# A nanobody against a Salinisphaera acyl carrier protein

Target, acyl carrier protein from Salinisphaera: MNEQLRSVIADALDLEPAEVTPELTRGSDAVAWDSMGHLRLITAVEETFDIRLSMDEIEGITTAAELDGCVTTHTANK

Starting nanobody (VHH), numbered sequentially along the chain: QVQLQESGGGLVQPGGSLRLSCAASGDSLSDFIIGWYRQAPGHQRELVAVKYPDDRTLYTESVKGRFTISRDNARKMVYLQMNSLKPEDTAVYYCNALRIYKVGGRLRFNEYWGQGTQVTVSS

All structures and binding effects described here are computed, not measured.

## 1. F32Y

F32Y, in the binder's CDR1, is predicted to be neutral. Neither the phenylalanine nor the tyrosine keeps a lasting contact with the target, so the added hydroxyl has no evident partner. The starting design remains the incumbent.

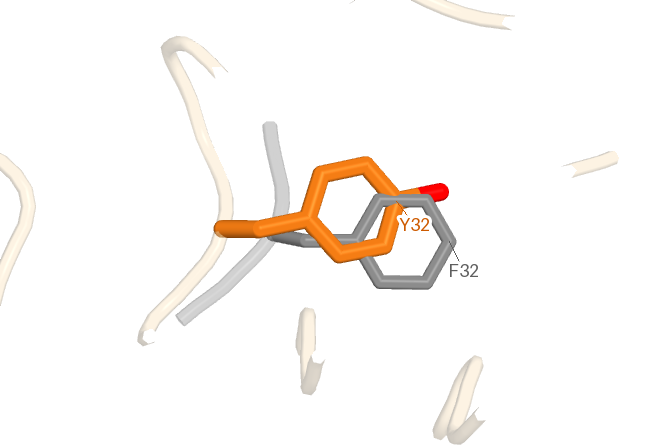
F32Y, with no target residue near enough to draw; close-ups show the old side chain in gray, the new one in orange and target residues in blue. Dashes in these pictures mark polar contacts in a single prediction; the description keeps to bonds found in a majority of the models.

## 2. Y52K/F109L

The variant with Y52K in CDR2 and F109L in CDR3 ranks worse and is dropped. In the incumbent, binder Y52 hydrogen-bonds to target E46, and F109 lies against target A12, R40 and A44. The variant cannot be placed reliably on the target, so its contacts are unknown. Losing either aromatic ring could be responsible.

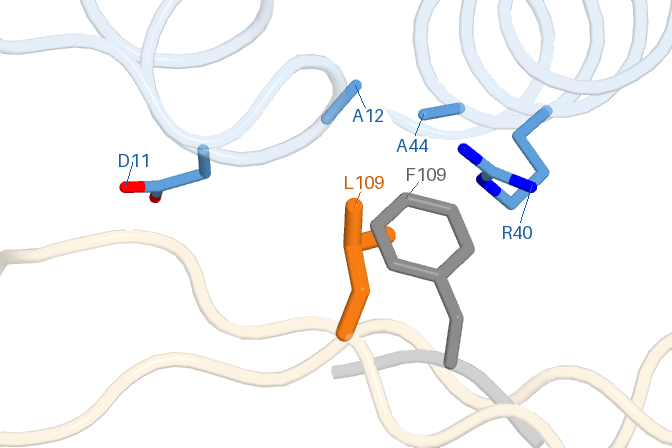
F109L with target D11, A12, R40 and A44.

## 3. I100V

With I100V in CDR3, predicted affinity increases, and this variant becomes the incumbent. The isoleucine rests on target helix residues T43, A44 and E47. Valine, one carbon smaller, keeps T43 and A44 but no longer reaches E47. Elsewhere, binder L107 gains contact with target V8, while binder R56 stops packing against target R52. The smaller side chain may let CDR3 settle more comfortably against the helices.

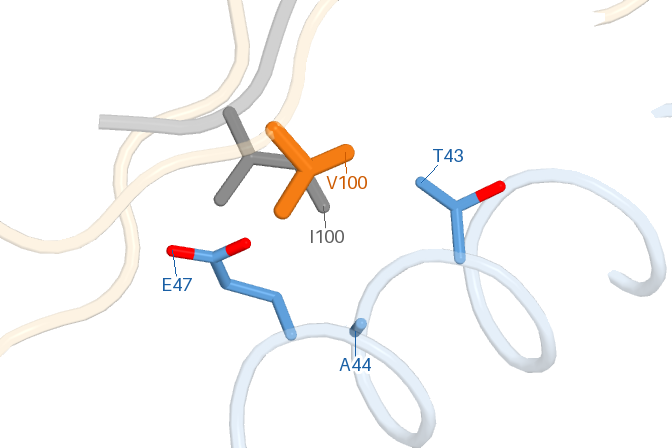
I100V with target T43, A44 and E47.

## 4. R56G/Y101R

Combining R56G in CDR2 with Y101R in CDR3 leaves the ranking about the same, and neither is kept. Binder R56 forms a salt bridge with target E46, hydrogen-bonds to the backbone of target L53 and leans on target M55, though it also lies near the like charge of target R52. Glycine gives all of this up. At binder position 101, tyrosine and arginine both only graze target E47. The contacts do not explain why so large a loss goes unpenalized, and the two substitutions may offset each other.

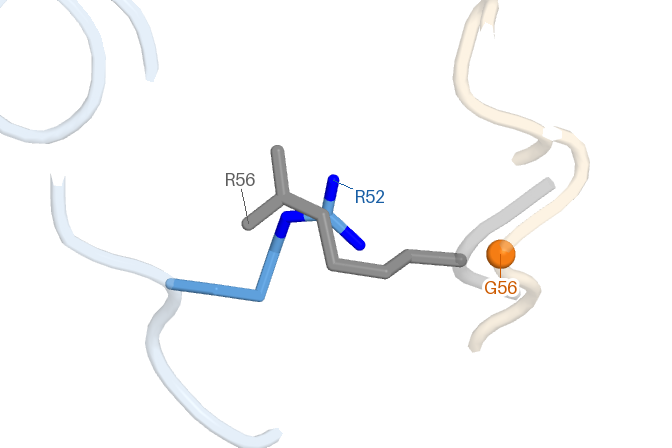
R56G with target R52, the old binder being laid onto the new pose.

## 5. T57I

T57I in CDR2 has no appreciable predicted effect and is not retained. Threonine and isoleucine each just brush target M55, apparently too lightly for the extra hydrophobic surface to matter.

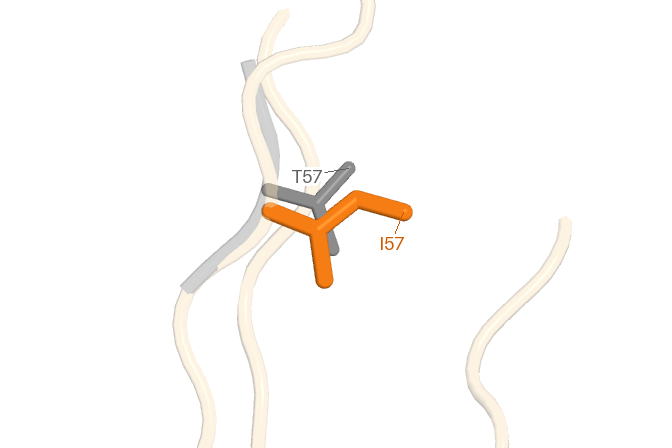
T57I, with no target residue close enough to show.

## 6. Y59H

Y59H, also in CDR2, ranks level with the incumbent, which stays. Both rings make only glancing contact with target E59, suggesting that this binder position lies at the margin of the interface.

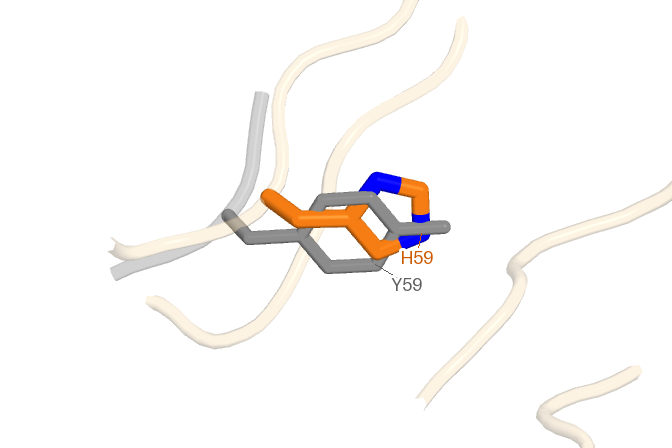
Y59H, with no target residue within drawing range.

## 7. L107W

The predicted effect of L107W in CDR3 is positive, and it is carried forward. Leucine reaches only target V8. Tryptophan keeps that contact and spreads across target D11, A44, E47 and T48, with a hydrogen bond to T48 and another from its own backbone to D11. The indole offers a broad nonpolar face together with an NH donor, which plausibly suits this partly polar patch of helical surface.

Elsewhere, the backbone of binder R45 gains a hydrogen bond to target S35, binder T60 gains one to target E59, and binder R56 packs against target R52 again. Binder Y37 loses touch with target M36, as does binder L58 with target E59.

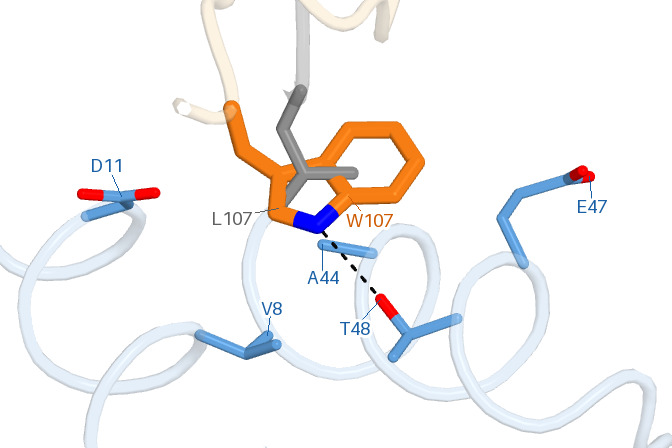
L107W with target V8, D11, A44, E47 and T48.

## 8. N110D/E111V

The CDR3 pair N110D/E111V is predicted to be beneficial, and both substitutions join the incumbent. Binder position 110 has no persistent target contact as either asparagine or aspartate. At 111, the glutamate's salt bridge with target R40 gives way to valine packing against target M36. Binder Y37 also regains M36, while V100 loses target A44.

Covering a methionine with nonpolar side chains may be worth more than the ion pair, since charged groups pay a price for shedding water. N110D could also act through loop shape or overall charge, so neither substitution can take the credit alone.

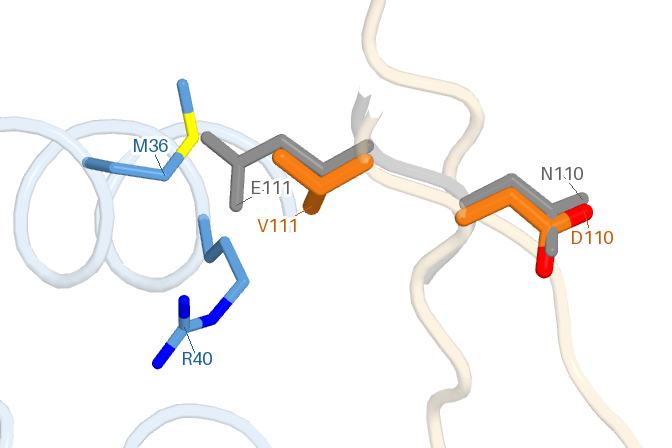
E111V and N110D with target M36 and R40.

## 9. L98Y/F109S

Predicted affinity decreases sharply with L98Y/F109S, both in CDR3, and the incumbent stands. Binder L98 sits against target L39 and R40. Tyrosine keeps these, extends to target M36 and T43, and hydrogen-bonds to T43. Serine at 109 touches and hydrogen-bonds to target R40, but abandons the phenylalanine's contacts with target A12 and A44. Binder V100 and V111 pick up R40, while Y37 loses target S35 and M36.

New hydrogen bonds therefore do not rescue this variant. One reading is that the small target alanines leave room that a ring fills and serine cannot, although the bulkier Y98 may also disturb the fit.

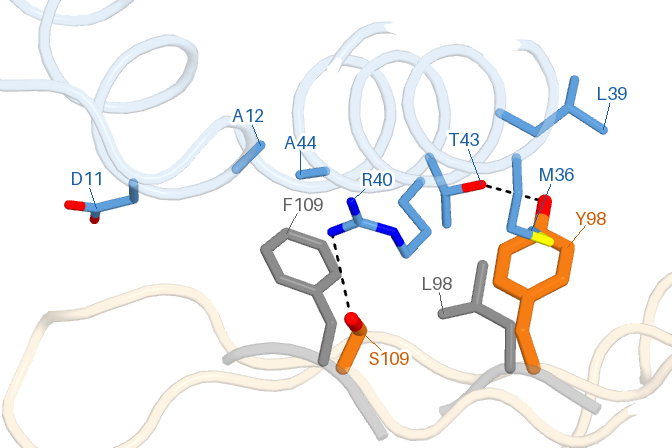
L98Y and F109S with target D11, A12, M36, L39, R40, T43 and A44.

## 10. I33Q/R56A

I33Q in CDR1 together with R56A in CDR2 ranks worse and is set aside. Glutamine replaces the isoleucine's packing against target T43 with a hydrogen bond to the same residue. Alanine at binder 56 only skims target R52, losing the salt bridge to target E46 and the hydrogen bond to the target L53 backbone. Binder Y52 now engages target E46 and R52, and Y37 shifts from target S35 to L39. These gains seem not to cover the losses, but the cost cannot be divided between the substitutions.

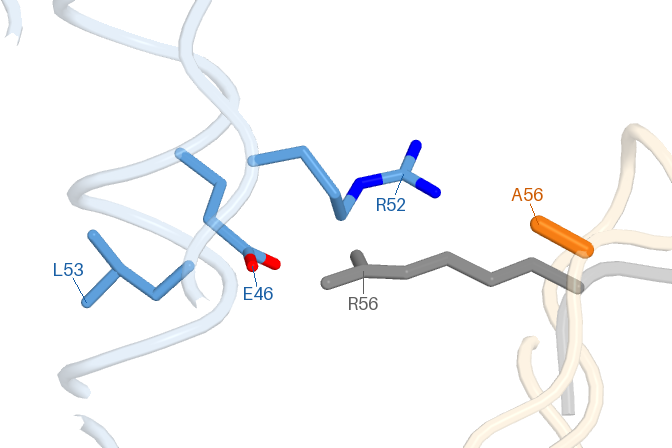
R56A with target E46, R52 and L53.

## 11. R106F/F109V

For R106F/F109V in CDR3, the predicted effect is strongly negative, so the pair is discarded. Binder R106 lies against target D11 and forms a salt bridge with it, whereas phenylalanine finds no stable partner. Valine at 109 retains target R40 but falls short of A12 and A44. The framework side shifts too: binder R45 and T60 lose their hydrogen bonds, and contacts around target S35 and L39 rearrange.

Every replacement of F109 so far accompanies a worse ranking. That points to a role for the ring, though here the lost salt bridge is an equally plausible cause.

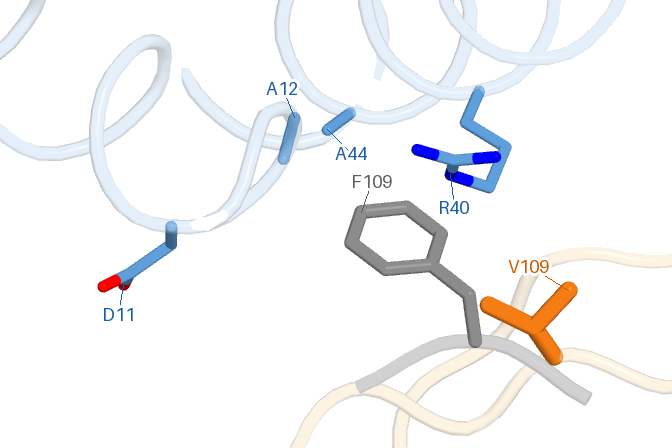
F109V with target D11, A12, R40 and A44.

## 12. V50A/N96W

V50A in CDR2 with N96W in CDR3 is predicted to be deleterious and is not adopted. Binder V50 and N96 are only in faint contact with target L39 and M36, respectively. In the variant, A50 meets L39 and W96 covers both. Binder Y37 gains a hydrogen bond to the target M36 backbone, and R56 and L58 gain packing against target M55 and I58.

However, the hydrogen bonds from binder R45 to target S35 and from binder T60 to target E59 disappear. The substitutions may nudge the binder into a less favorable seating despite the added nonpolar contact.

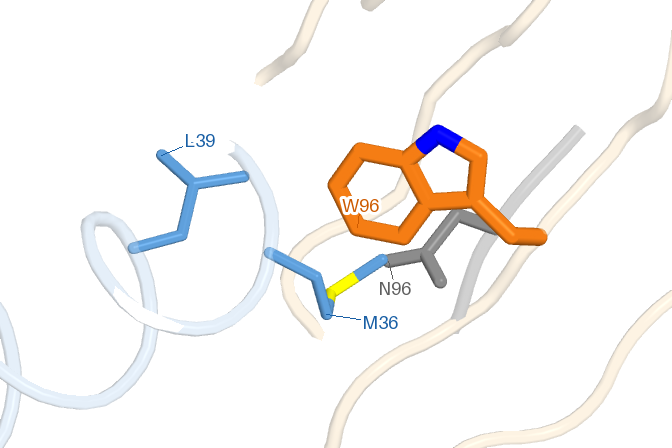
N96W with target M36 and L39.

## 13. L29I

The ranking is essentially unchanged by L29I in CDR1, and the leucine stays. Neither isomer engages the target consistently, so a change in branching has little to act on.

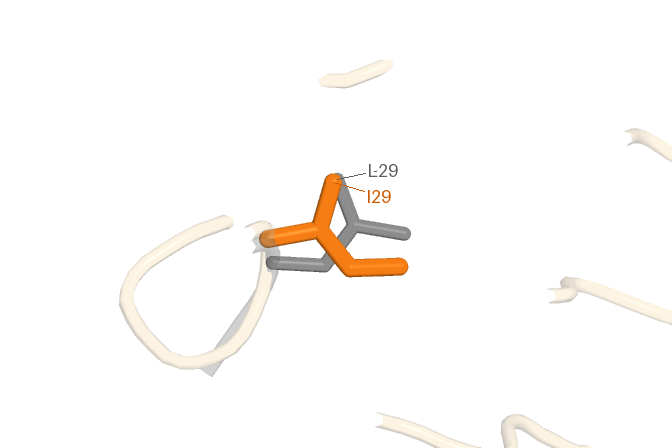
L29I, with no target residue nearby to draw.

## 14. R56K

R56K in CDR2 ranks far worse, and the arginine is retained. Lysine preserves both the salt bridge with target E46 and the proximity to positively charged target R52. It loses the packing against R52 and the hydrogen bond to the target L53 backbone.

Charge alone thus appears insufficient in this incumbent. Arginine's flat guanidinium can donate hydrogen bonds in several directions, which may let it hold a carboxylate and a backbone carbonyl at once. The neutral R56G/Y101R result, obtained in an earlier background, cautions that this need may depend on the rest of the binder.

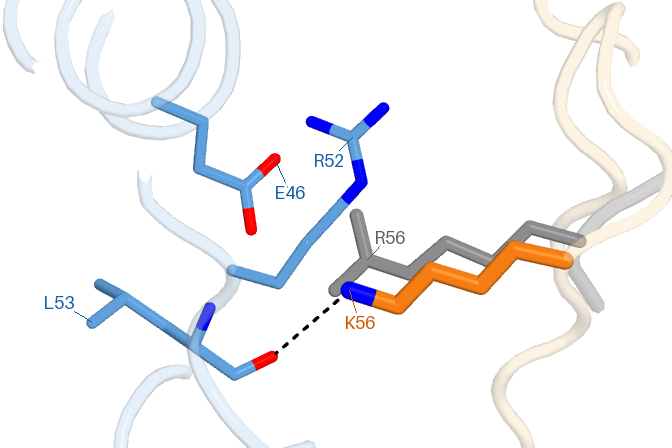
R56K with target E46, R52 and L53.

## 15. T57E

Predicted affinity decreases with T57E in CDR2, and the incumbent is unchanged. Neither residue holds a contact with the target, so direct interactions offer no explanation. Since isoleucine was tolerated here earlier, the added negative charge is a possible cause, perhaps through longer-range repulsion from the acidic target.

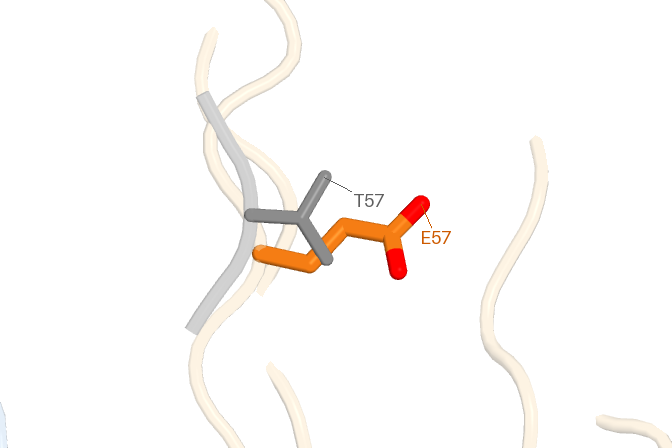
T57E, with no target residue close enough to appear.

## 16. D54T/Y59K

The CDR2 variant D54T/Y59K ranks better and takes over as the incumbent. Binder D54 forms a salt bridge with target R52, while threonine has no regular contact, and binder R56 also stops packing against R52. At binder 59, tyrosine and lysine both merely brush target M55.

The contacts do not account for the gain. Both substitutions make the binder more positive, which might suit the acidic target, but neither is tested alone.

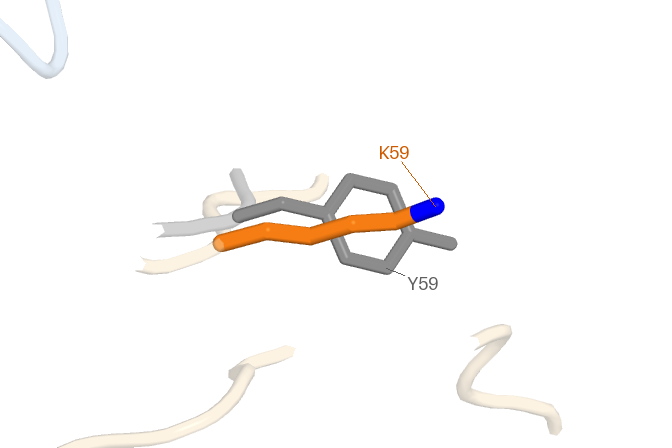
Y59K, with no target residue near enough to include.

## 17. W107T

W107T in CDR3 is predicted to be strongly deleterious, so the tryptophan stays. Threonine keeps the contact and backbone hydrogen bond with target D11, but loses target V8, A44, E47 and T48. Binder K102 steps in to touch and hydrogen-bond to T48, and V100 recovers A44, while binder T60 loses its hydrogen bond to target E59.

Tryptophan has now outranked both leucine and threonine in single substitutions. Because the backbone bond survives here, the advantage most likely lies in the indole's reach across the helices.

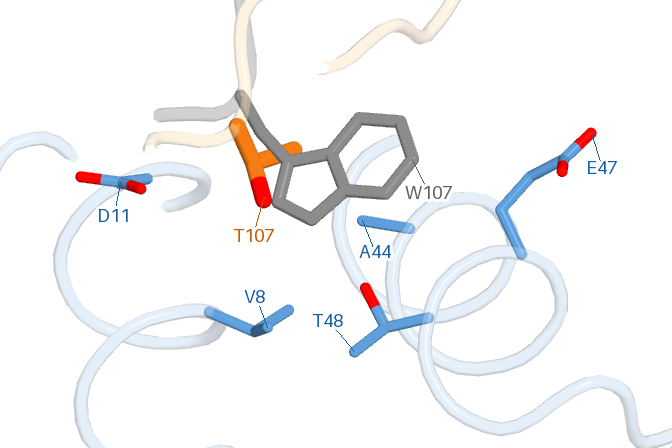
W107T with target V8, D11, A44, E47 and T48.

## 18. K59H

The predicted effect of K59H in CDR2 is negligible, and lysine is kept. Both side chains sit at the fringe of target M55. Binder R56 regains packing against target R52, while T60 loses its hydrogen bond to target E59. Histidine has now matched both tyrosine and lysine, which suggests a tolerant position and hints that D54T mattered more in the earlier pair.

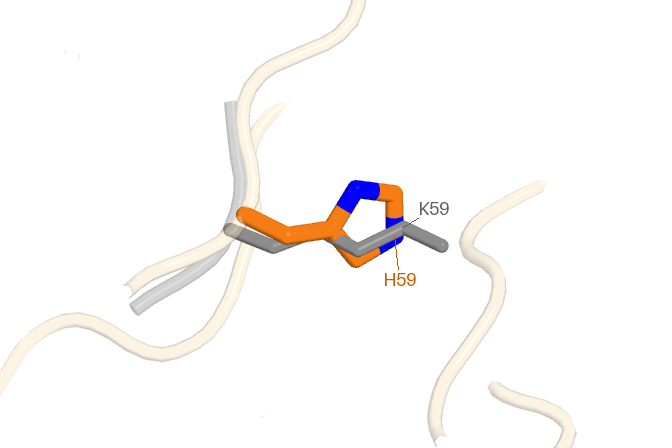
K59H, with no target residue in range to be shown.

## 19. R56G

With R56G alone in CDR2, predicted affinity decreases steeply, and the variant is rejected. Glycine loses the salt bridge with target E46 and the hydrogen bond to the target L53 backbone, and it may also loosen the loop. A new backbone hydrogen bond from binder E61 to target E59 and renewed contact between binder V100 and target A44 do not compensate.

The same substitution was neutral alongside Y101R in variant 4. Either Y101R masked the loss or the substitutions adopted since have made the interface more reliant on R56.

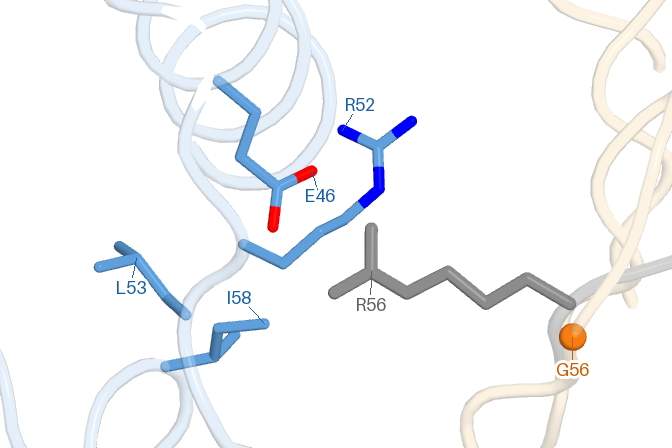
R56G with target E46, R52, L53 and I58.

## The final design

The best design overall is variant 16, which carries D54T/Y59K/I100V/L107W/N110D/E111V. It ranks far better than the starting nanobody, and its interface is predicted with confidence.

Final sequence: QVQLQESGGGLVQPGGSLRLSCAASGDSLSDFIIGWYRQAPGHQRELVAVKYPTDRTLKTESVKGRFTISRDNARKMVYLQMNSLKPEDTAVYYCNALRVYKVGGRWRFDVYWGQGTQVTVSS

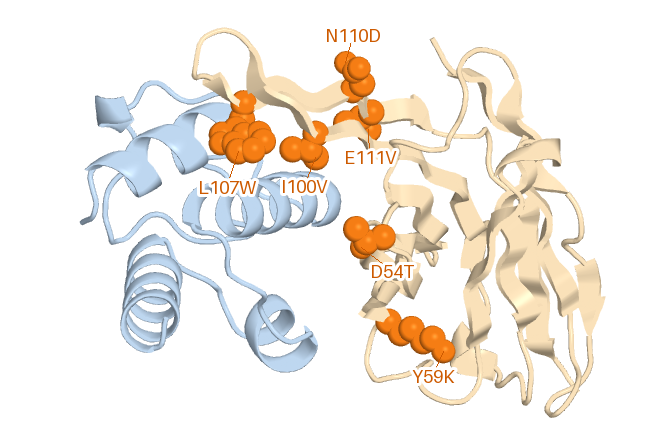
The final complex, with the target in pale blue, the binder in pale orange and side chains that differ from the start as orange spheres.

## What the predictions favor against this target

The clearest preferences are at binder positions 107 and 56. At 107, the predictions favor tryptophan, which spans target V8, D11, A44, E47 and T48 and hydrogen-bonds to T48. At 56, they favor arginine, which links target E46 to the target L53 backbone; in the later designs, neither lysine nor glycine can stand in for it.

Between these anchors, the modelled interface is largely nonpolar. Valine is preferred to isoleucine at binder 100, beside target T43. Binder F109 covers target A12, R40 and A44, and R106 pairs with target D11. Both look worth keeping, although they were only changed in pairs, as were I33 and L98. Binder Y37, L98, V111 and W113 gather around target M36, with L47 against target L39 and L58 against target M55. Binder R45 and T60 add hydrogen bonds to target S35 and E59.

The predictions argue against shrinking binder residues 56 or 107, against glutamate at 57 and, less certainly, against removing the ring at 109. Conservative changes at 29 and 32, and histidine at 59, make little difference. Extra contacts are no guarantee of improvement: variants adding bulk at 96 or 98 rank worse, while two pairs that each give up a salt bridge rank better.